# Editing a nanobody against a Hyphomicrobiales calcium-binding protein

The starting design was a 124-residue nanobody that sat against a calcium-binding protein from Hyphomicrobiales, mainly through its CDR3 loop.

Target sequence: MLDKDNDATVDIAEAKQAGAAVFDRLDLDKDGTLDIDELSGRLTKEELEAGNPGHKETLTKDQYLAIVDLRFKGVDSSHDQKLDIQELSSPSGESLVKLIVYRILI

Starting nanobody: QVQLVESGGGLVQAGGSLRLSCAASERTLSDYNMGWFRQAPGKEREFVAAIRRGGGSTDYADSVKGRFTISRDNNKNTISLQMNSLKPEDTAVYYCAAQFPAFSSFHEIFVDHWGQGTQVTVSS

Predicted starting complex, target first:
């Protein structure tokens, strides 16, 4: 059922499913990895390196989703494994949203 | 990639009707939850209506419930908003929106793709 604006929440399963879809759309050559250019500013080079020690120039889908999981937990201040709109609108929440919402900026 | 193009806006007298359409240029809308938002002058953008990917579930803002009907036509790769009993307070730019269906909520922060908007003006 679709929710009204103020009652919206996201759980970890939804975030990871959405993040996987974003990954797949960014992976235009379908080689199973994203480099810094394909990420389009969703991660800094430092963040990409932290998520993939030893393979610091690209991420696999599993590594991308591990970052989604880490950011979700960092935003979940109530520890109920659900994020509300207030949490998602915070600066840390916006960092998560960049990974799970596909947006084309012109 | 996906471009959403709204049409059907215009000027109409109070009590009248308009039908808005939103078409995608290159991908099927059947992959998305779809909806409409609107923004009146000097106000924040607000939710109007949404329809789930499967087409069975719809939701409406209280201010339009009973007057507006959202529908989708997967054969034409479009969604529509039938707006009846229009009032001056319905005057706004109306935006088509597409959202990946993993989210249970249709909220503007989860919108993947926005249209550029179509103006609806309701005169008294």

Numbering runs sequentially along each chain, not by an antibody scheme, and residues belong to the binder unless marked as the target's. Every structure and outcome here reflects a computed prediction, not a laboratory measurement.

In CDR3, F103, I109 and F110 covered a hydrophobic surface formed by target V10, A18, I85, L88, I100 and V101. F100 and A102 lay along the target helix around Q17, while S105 and H107 reached the target loop carrying D5 and A8. D112 hydrogen-bonded to the backbone of target Y102, and Y32 and H113 to target R25.

Each mutant was built on and compared with the reference, the best design up to that point.

## D59S+F106Y+V111S+D112Y

Mutant D59S+F106Y+V111S+D112Y was classified as strongly affinity-reducing in the prediction. D59, F106 and V111 had only grazed the target, whereas D112 had rested against target Y102 and bonded to its backbone. The mutant could not be placed reliably. Replacing the small carboxylate with a bulky ring was a plausible cause, though no edit was isolated. The start remained the reference.

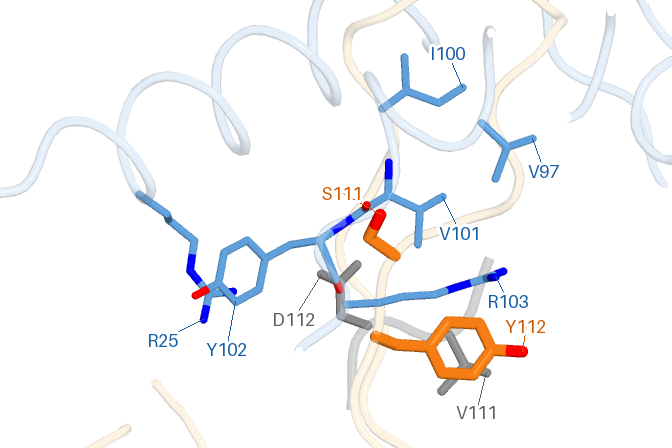
D112Y and V111S laid onto the earlier pose, with old side chains gray, new ones orange, and target residues including R25, Y102 and R103 blue. These views use one predicted model apiece and draw its polar contacts as dashes; the text counts only contacts that most of the models share.

## F110Y

Once F110Y was made, the predicted interaction was undermined, and the edit was dropped. F110 had nestled among target V10, I85 and L88. No dependable pose emerged for the tyrosine, but its hydroxyl was probably costly to bury among aliphatic side chains that cannot hydrogen-bond.

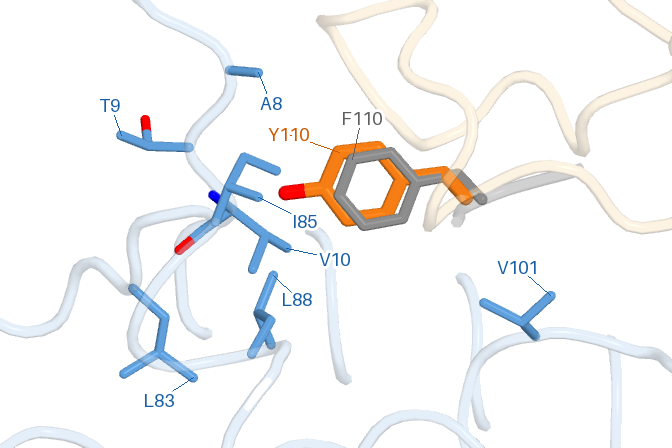
F110Y beside target V10, I85 and L88.

## R52M

With R52M on the binder, predicted affinity roughly matched the reference, which stayed in place. In CDR2, R52 had leaned on target M1. Methionine found no lasting partner, while Q1 gained a hydrogen bond to target Y102. The arginine's contact appeared dispensable.

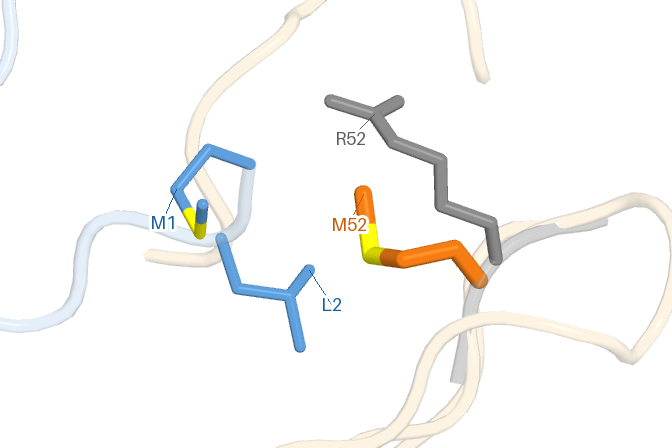
R52M near target M1 and L2.

## I51T+R52L+F100L+I109L

Here I51T+R52L+F100L+I109L was examined, and modelled binding was diminished. I51 had made no stable contact, R52 had met target M1, and F100 had covered target Q17, A18 and A21. I109 had touched target I85 and L88, with a backbone hydrogen bond to target R103. Without a trustworthy pose, the loss could not be traced to one edit. None was kept.

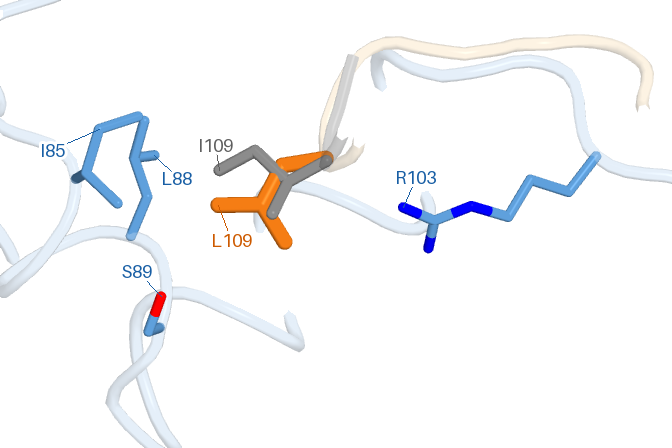
I109L with target I85, L88, S89 and R103.

## S105N+F106V+E108V+D112F

The model said S105N+F106V+E108V+D112F greatly weakened the interface, so the reference stood. S105 had touched target A8, while F106 and E108 were peripheral. The new contacts could not be resolved. Phenylalanine cannot reproduce a side-chain hydrogen bond to target Y102, so suspicion again fell on position 112, without clearing the other edits.

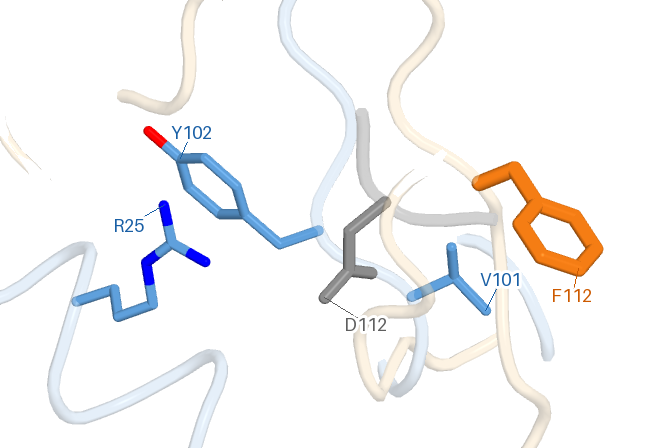
D112F overlaid on the earlier pose, near target R25, V101 and Y102.

## S104K+S105D

Mutant S104K+S105D was predicted to be affinity-enhancing and became the reference. S104 had only brushed target M1, T9 and E14. The longer, positive lysine formed a salt bridge with target E14, and the residue also hydrogen-bonded to target T9 and E14. D105 kept serine's contact with target A8 and added a hydrogen bond to the backbone of target T9.

Elsewhere, H107 gained contact with target A8, while I109 and F110 lost target I85. The new polar network probably outweighed those losses, although this mutant did not separate the two edits.

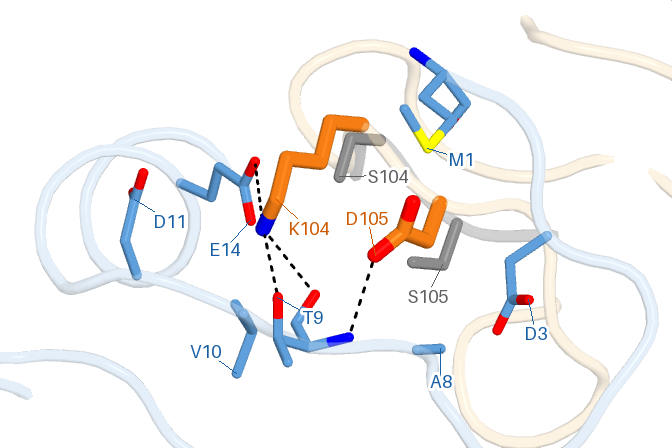
S104K and S105D with target A8, T9 and E14.

## D112G

Once D112G was made, the computed interaction was severely undermined, and the edit was discarded. In the reference, D112 formed a salt bridge with target R25 besides holding target Y102. The glycine mutant had no reliable placement. This single edit showed that the position mattered, presumably through those contacts, though glycine may also have loosened the loop.

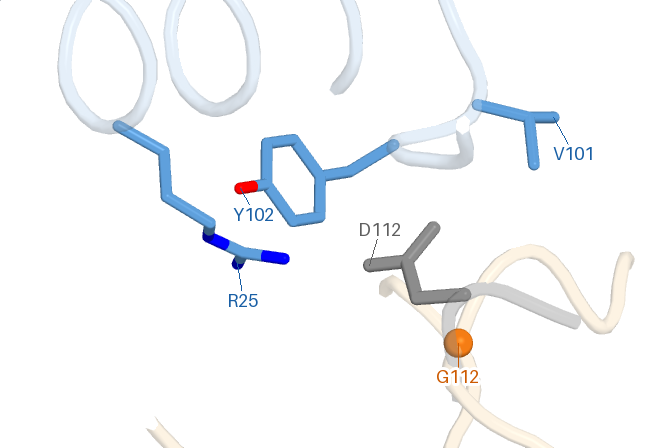
D112G laid onto the earlier pose, with target R25, V101 and Y102.

## F110R+D112S

With F110R+D112S, predicted affinity fell far below the reference, and neither edit was retained. No credible pose was obtained. Arginine would have brought charge to the hydrophobic site at target V10 and L88, while serine could not form the salt bridge with target R25. Either could have done the damage.

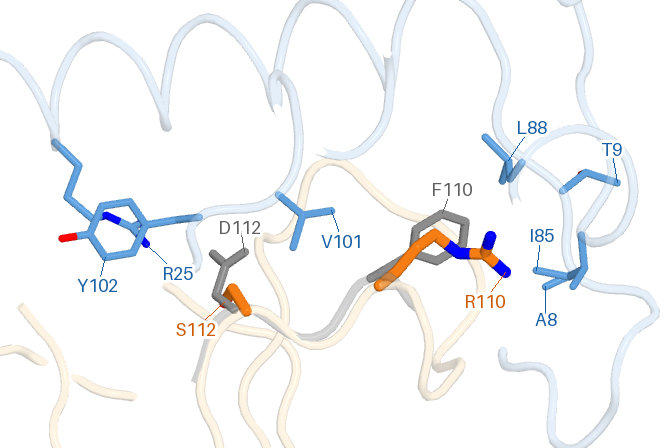
F110R and D112S on the earlier pose, with target R25, I85, L88 and Y102.

## F110L

When F110L was examined, modelled binding was enhanced, and the edit joined the reference. Leucine kept the contact with target V10 but gave up target L88, while F103 gained contact with target E14. These contacts did not readily explain the gain; a smaller hydrophobic side chain may have let the loop settle better.

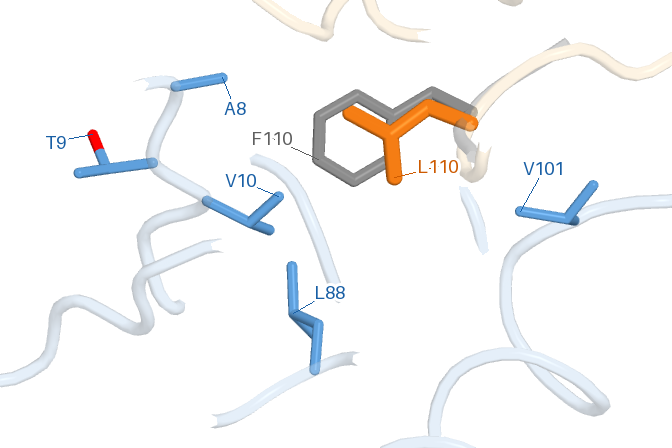
F110L near target V10, L88 and V101.

## D112E

The model said D112E left the interface about as strong, and the reference was unchanged. Glutamate preserved the salt bridge with target R25 and the packing against target Y102, but lost the hydrogen bond to that residue's backbone. Among other shifts, I109 traded target L88 for V97, and H113 left target Y102. The negative charge seemed more important than that particular hydrogen bond.

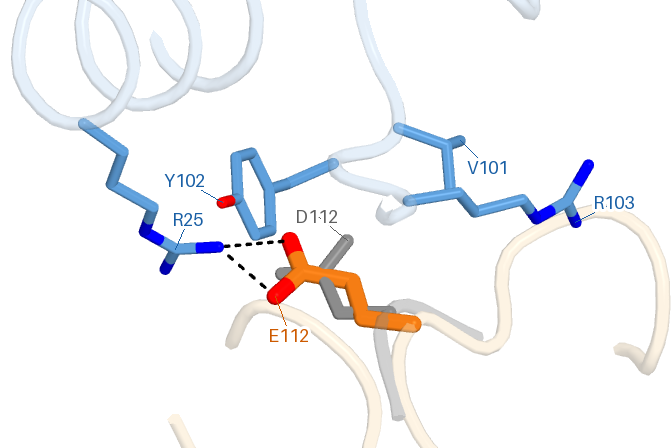
D112E beside target R25 and Y102.

## I109L

Mutant I109L was classified as affinity-neutral in the prediction and was not adopted. Isoleucine had touched target L88, and leucine touched target I85 instead. Exchanging one hydrophobic contact for another was apparently an even trade.

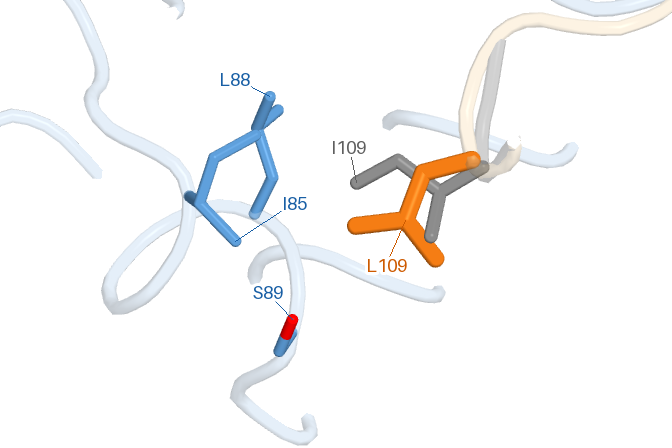
I109L alongside target I85, L88 and S89.

## K104S

Once K104S was made, the predicted interaction was weakened, so lysine stayed. Serine still hydrogen-bonded to target E14, but lost the salt bridge and packing there, along with the bonds to target T9. Because D105 remained, this reversion isolated a contribution from K104, probably owed to its reach and charge.

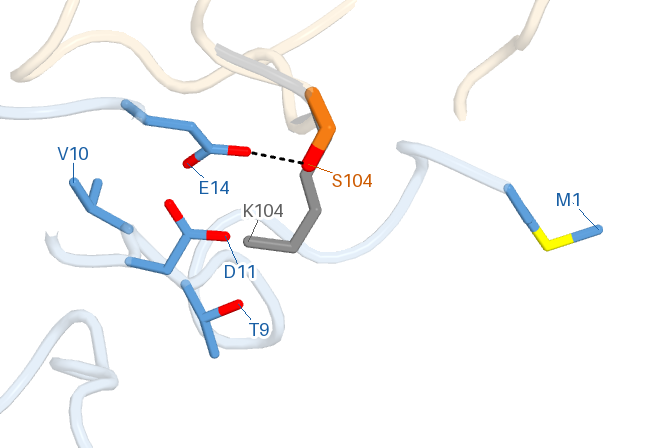
K104S with target T9, D11 and E14.

## L29I+S30D+F100D+D112E

With L29I+S30D+F100D+D112E, predicted affinity increased, and all four edits entered the reference. Positions 29 and 30 in CDR1 had no persistent target contact before or after. D100 touched only target A18, giving up target Q17 and A21, and E112 retained target R25 and Y102.

Elsewhere, D59 gained a salt bridge with target K4, although K65 approached that same positive charge. R27 settled against target R25, and some contacts with target E14 and Y102 disappeared. D112E alone had been neutral, which suggested that the other edits or their combination helped, but the contacts did not reveal how.

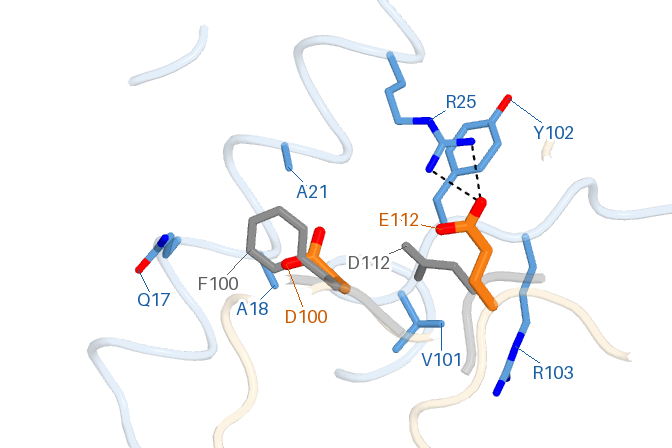
D112E and F100D with target Q17, A18, A21, R25 and Y102.

## F103G+L110M

Here F103G+L110M was examined, and expected binding was sharply diminished. F103 had filled the space among target V10, A18, I100 and V101, and L110 had also met target V10. The mutant's placement was uncertain. Losing the ring probably emptied a central hydrophobic site, though methionine's share was unknown. Both edits were dropped.

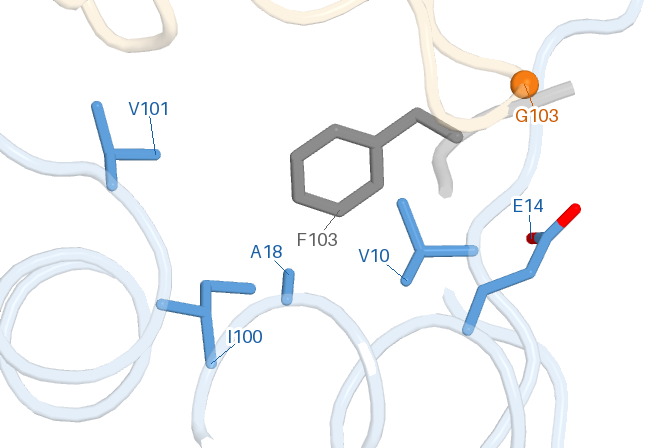
F103G among target V10, A18, I100 and V101.

## I51G+V111I

The model said I51G+V111I left binding about level, and the reference held. Position 51 still lacked a stable target partner. I111 kept valine's backbone hydrogen bond to target R103, an interaction that needs no particular side chain. The salt bridge from D59 to target K4 vanished without evident cost, suggesting it was not essential.

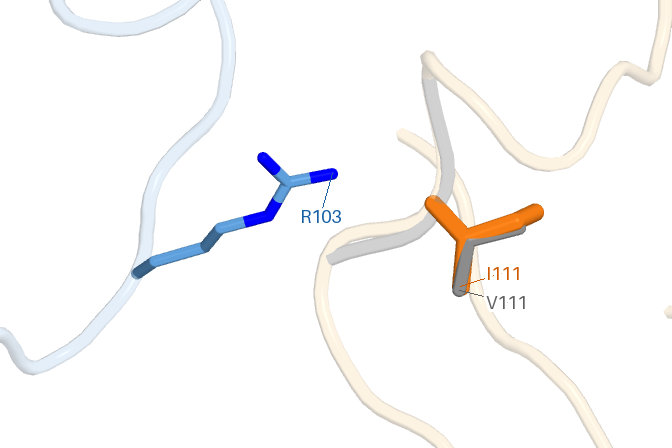
V111I next to target R103.

## D105Q+H107Y

Mutant D105Q+H107Y was predicted to be affinity-reducing and was set aside. Q105 stayed against target A8 but lost the hydrogen bond to target T9. Y107 kept target I85, exchanging histidine's packing on target D5 and A8 for a hydrogen bond to the latter's backbone. The salt bridges from K104 to target E14 and from D59 to target K4 also broke. The larger side chains may have displaced the polar network, but their effects were not separated.

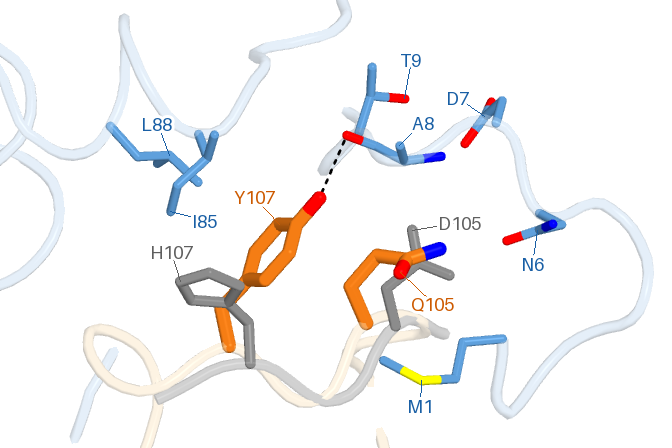
H107Y and D105Q with target A8, T9 and I85.

## What the predictions favored

The best design carried L29I+S30D+F100D+S104K+S105D+F110L+D112E. Its interface was confidently modelled, and its predicted binding was far better than that of the start.

Final nanobody: QVQLVESGGGLVQAGGSLRLSCAASERTIDDYNMGWFRQAPGKEREFVAAIRRGGGSTDYADSVKGRFTISRDNNKNTISLQMNSLKPEDTAVYYCAAQDPAFKDFHEILVEHWGQGTQVTVSS

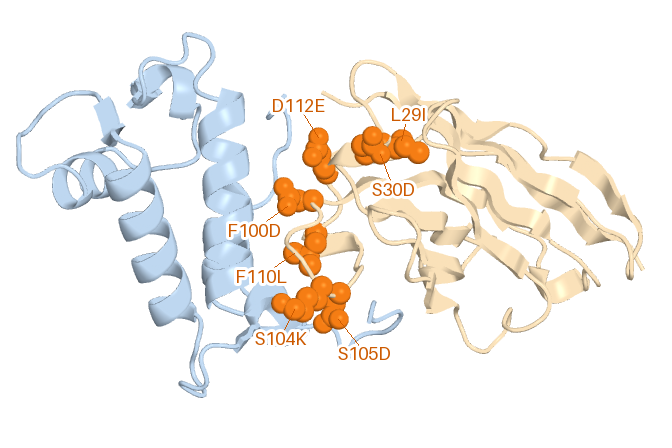
The whole final complex, with the target pale blue, the binder pale orange, and side chains that differ from the start as orange spheres.

The predictions favored a CDR3 with a hydrophobic center flanked by complementary charges. In the center, F103 occupied the site around target V10, A18, I100 and V101. Leucine was preferred to phenylalanine at 110, and either isoleucine or leucine served at 109. On one flank, K104 paired with target E14, supported by D105 and H107 near target A8. On the other, aspartate or glutamate at 112 faced target R25 and Y102. I29, D30 and D100 were favored only as part of a group.

The predictions argued most consistently against losing the acid at 112. They also disfavored tyrosine at 110 and serine at 104 and, on the weaker evidence of combined edits, arginine at 110, removing the ring at 103, and enlarging 105 and 107 together.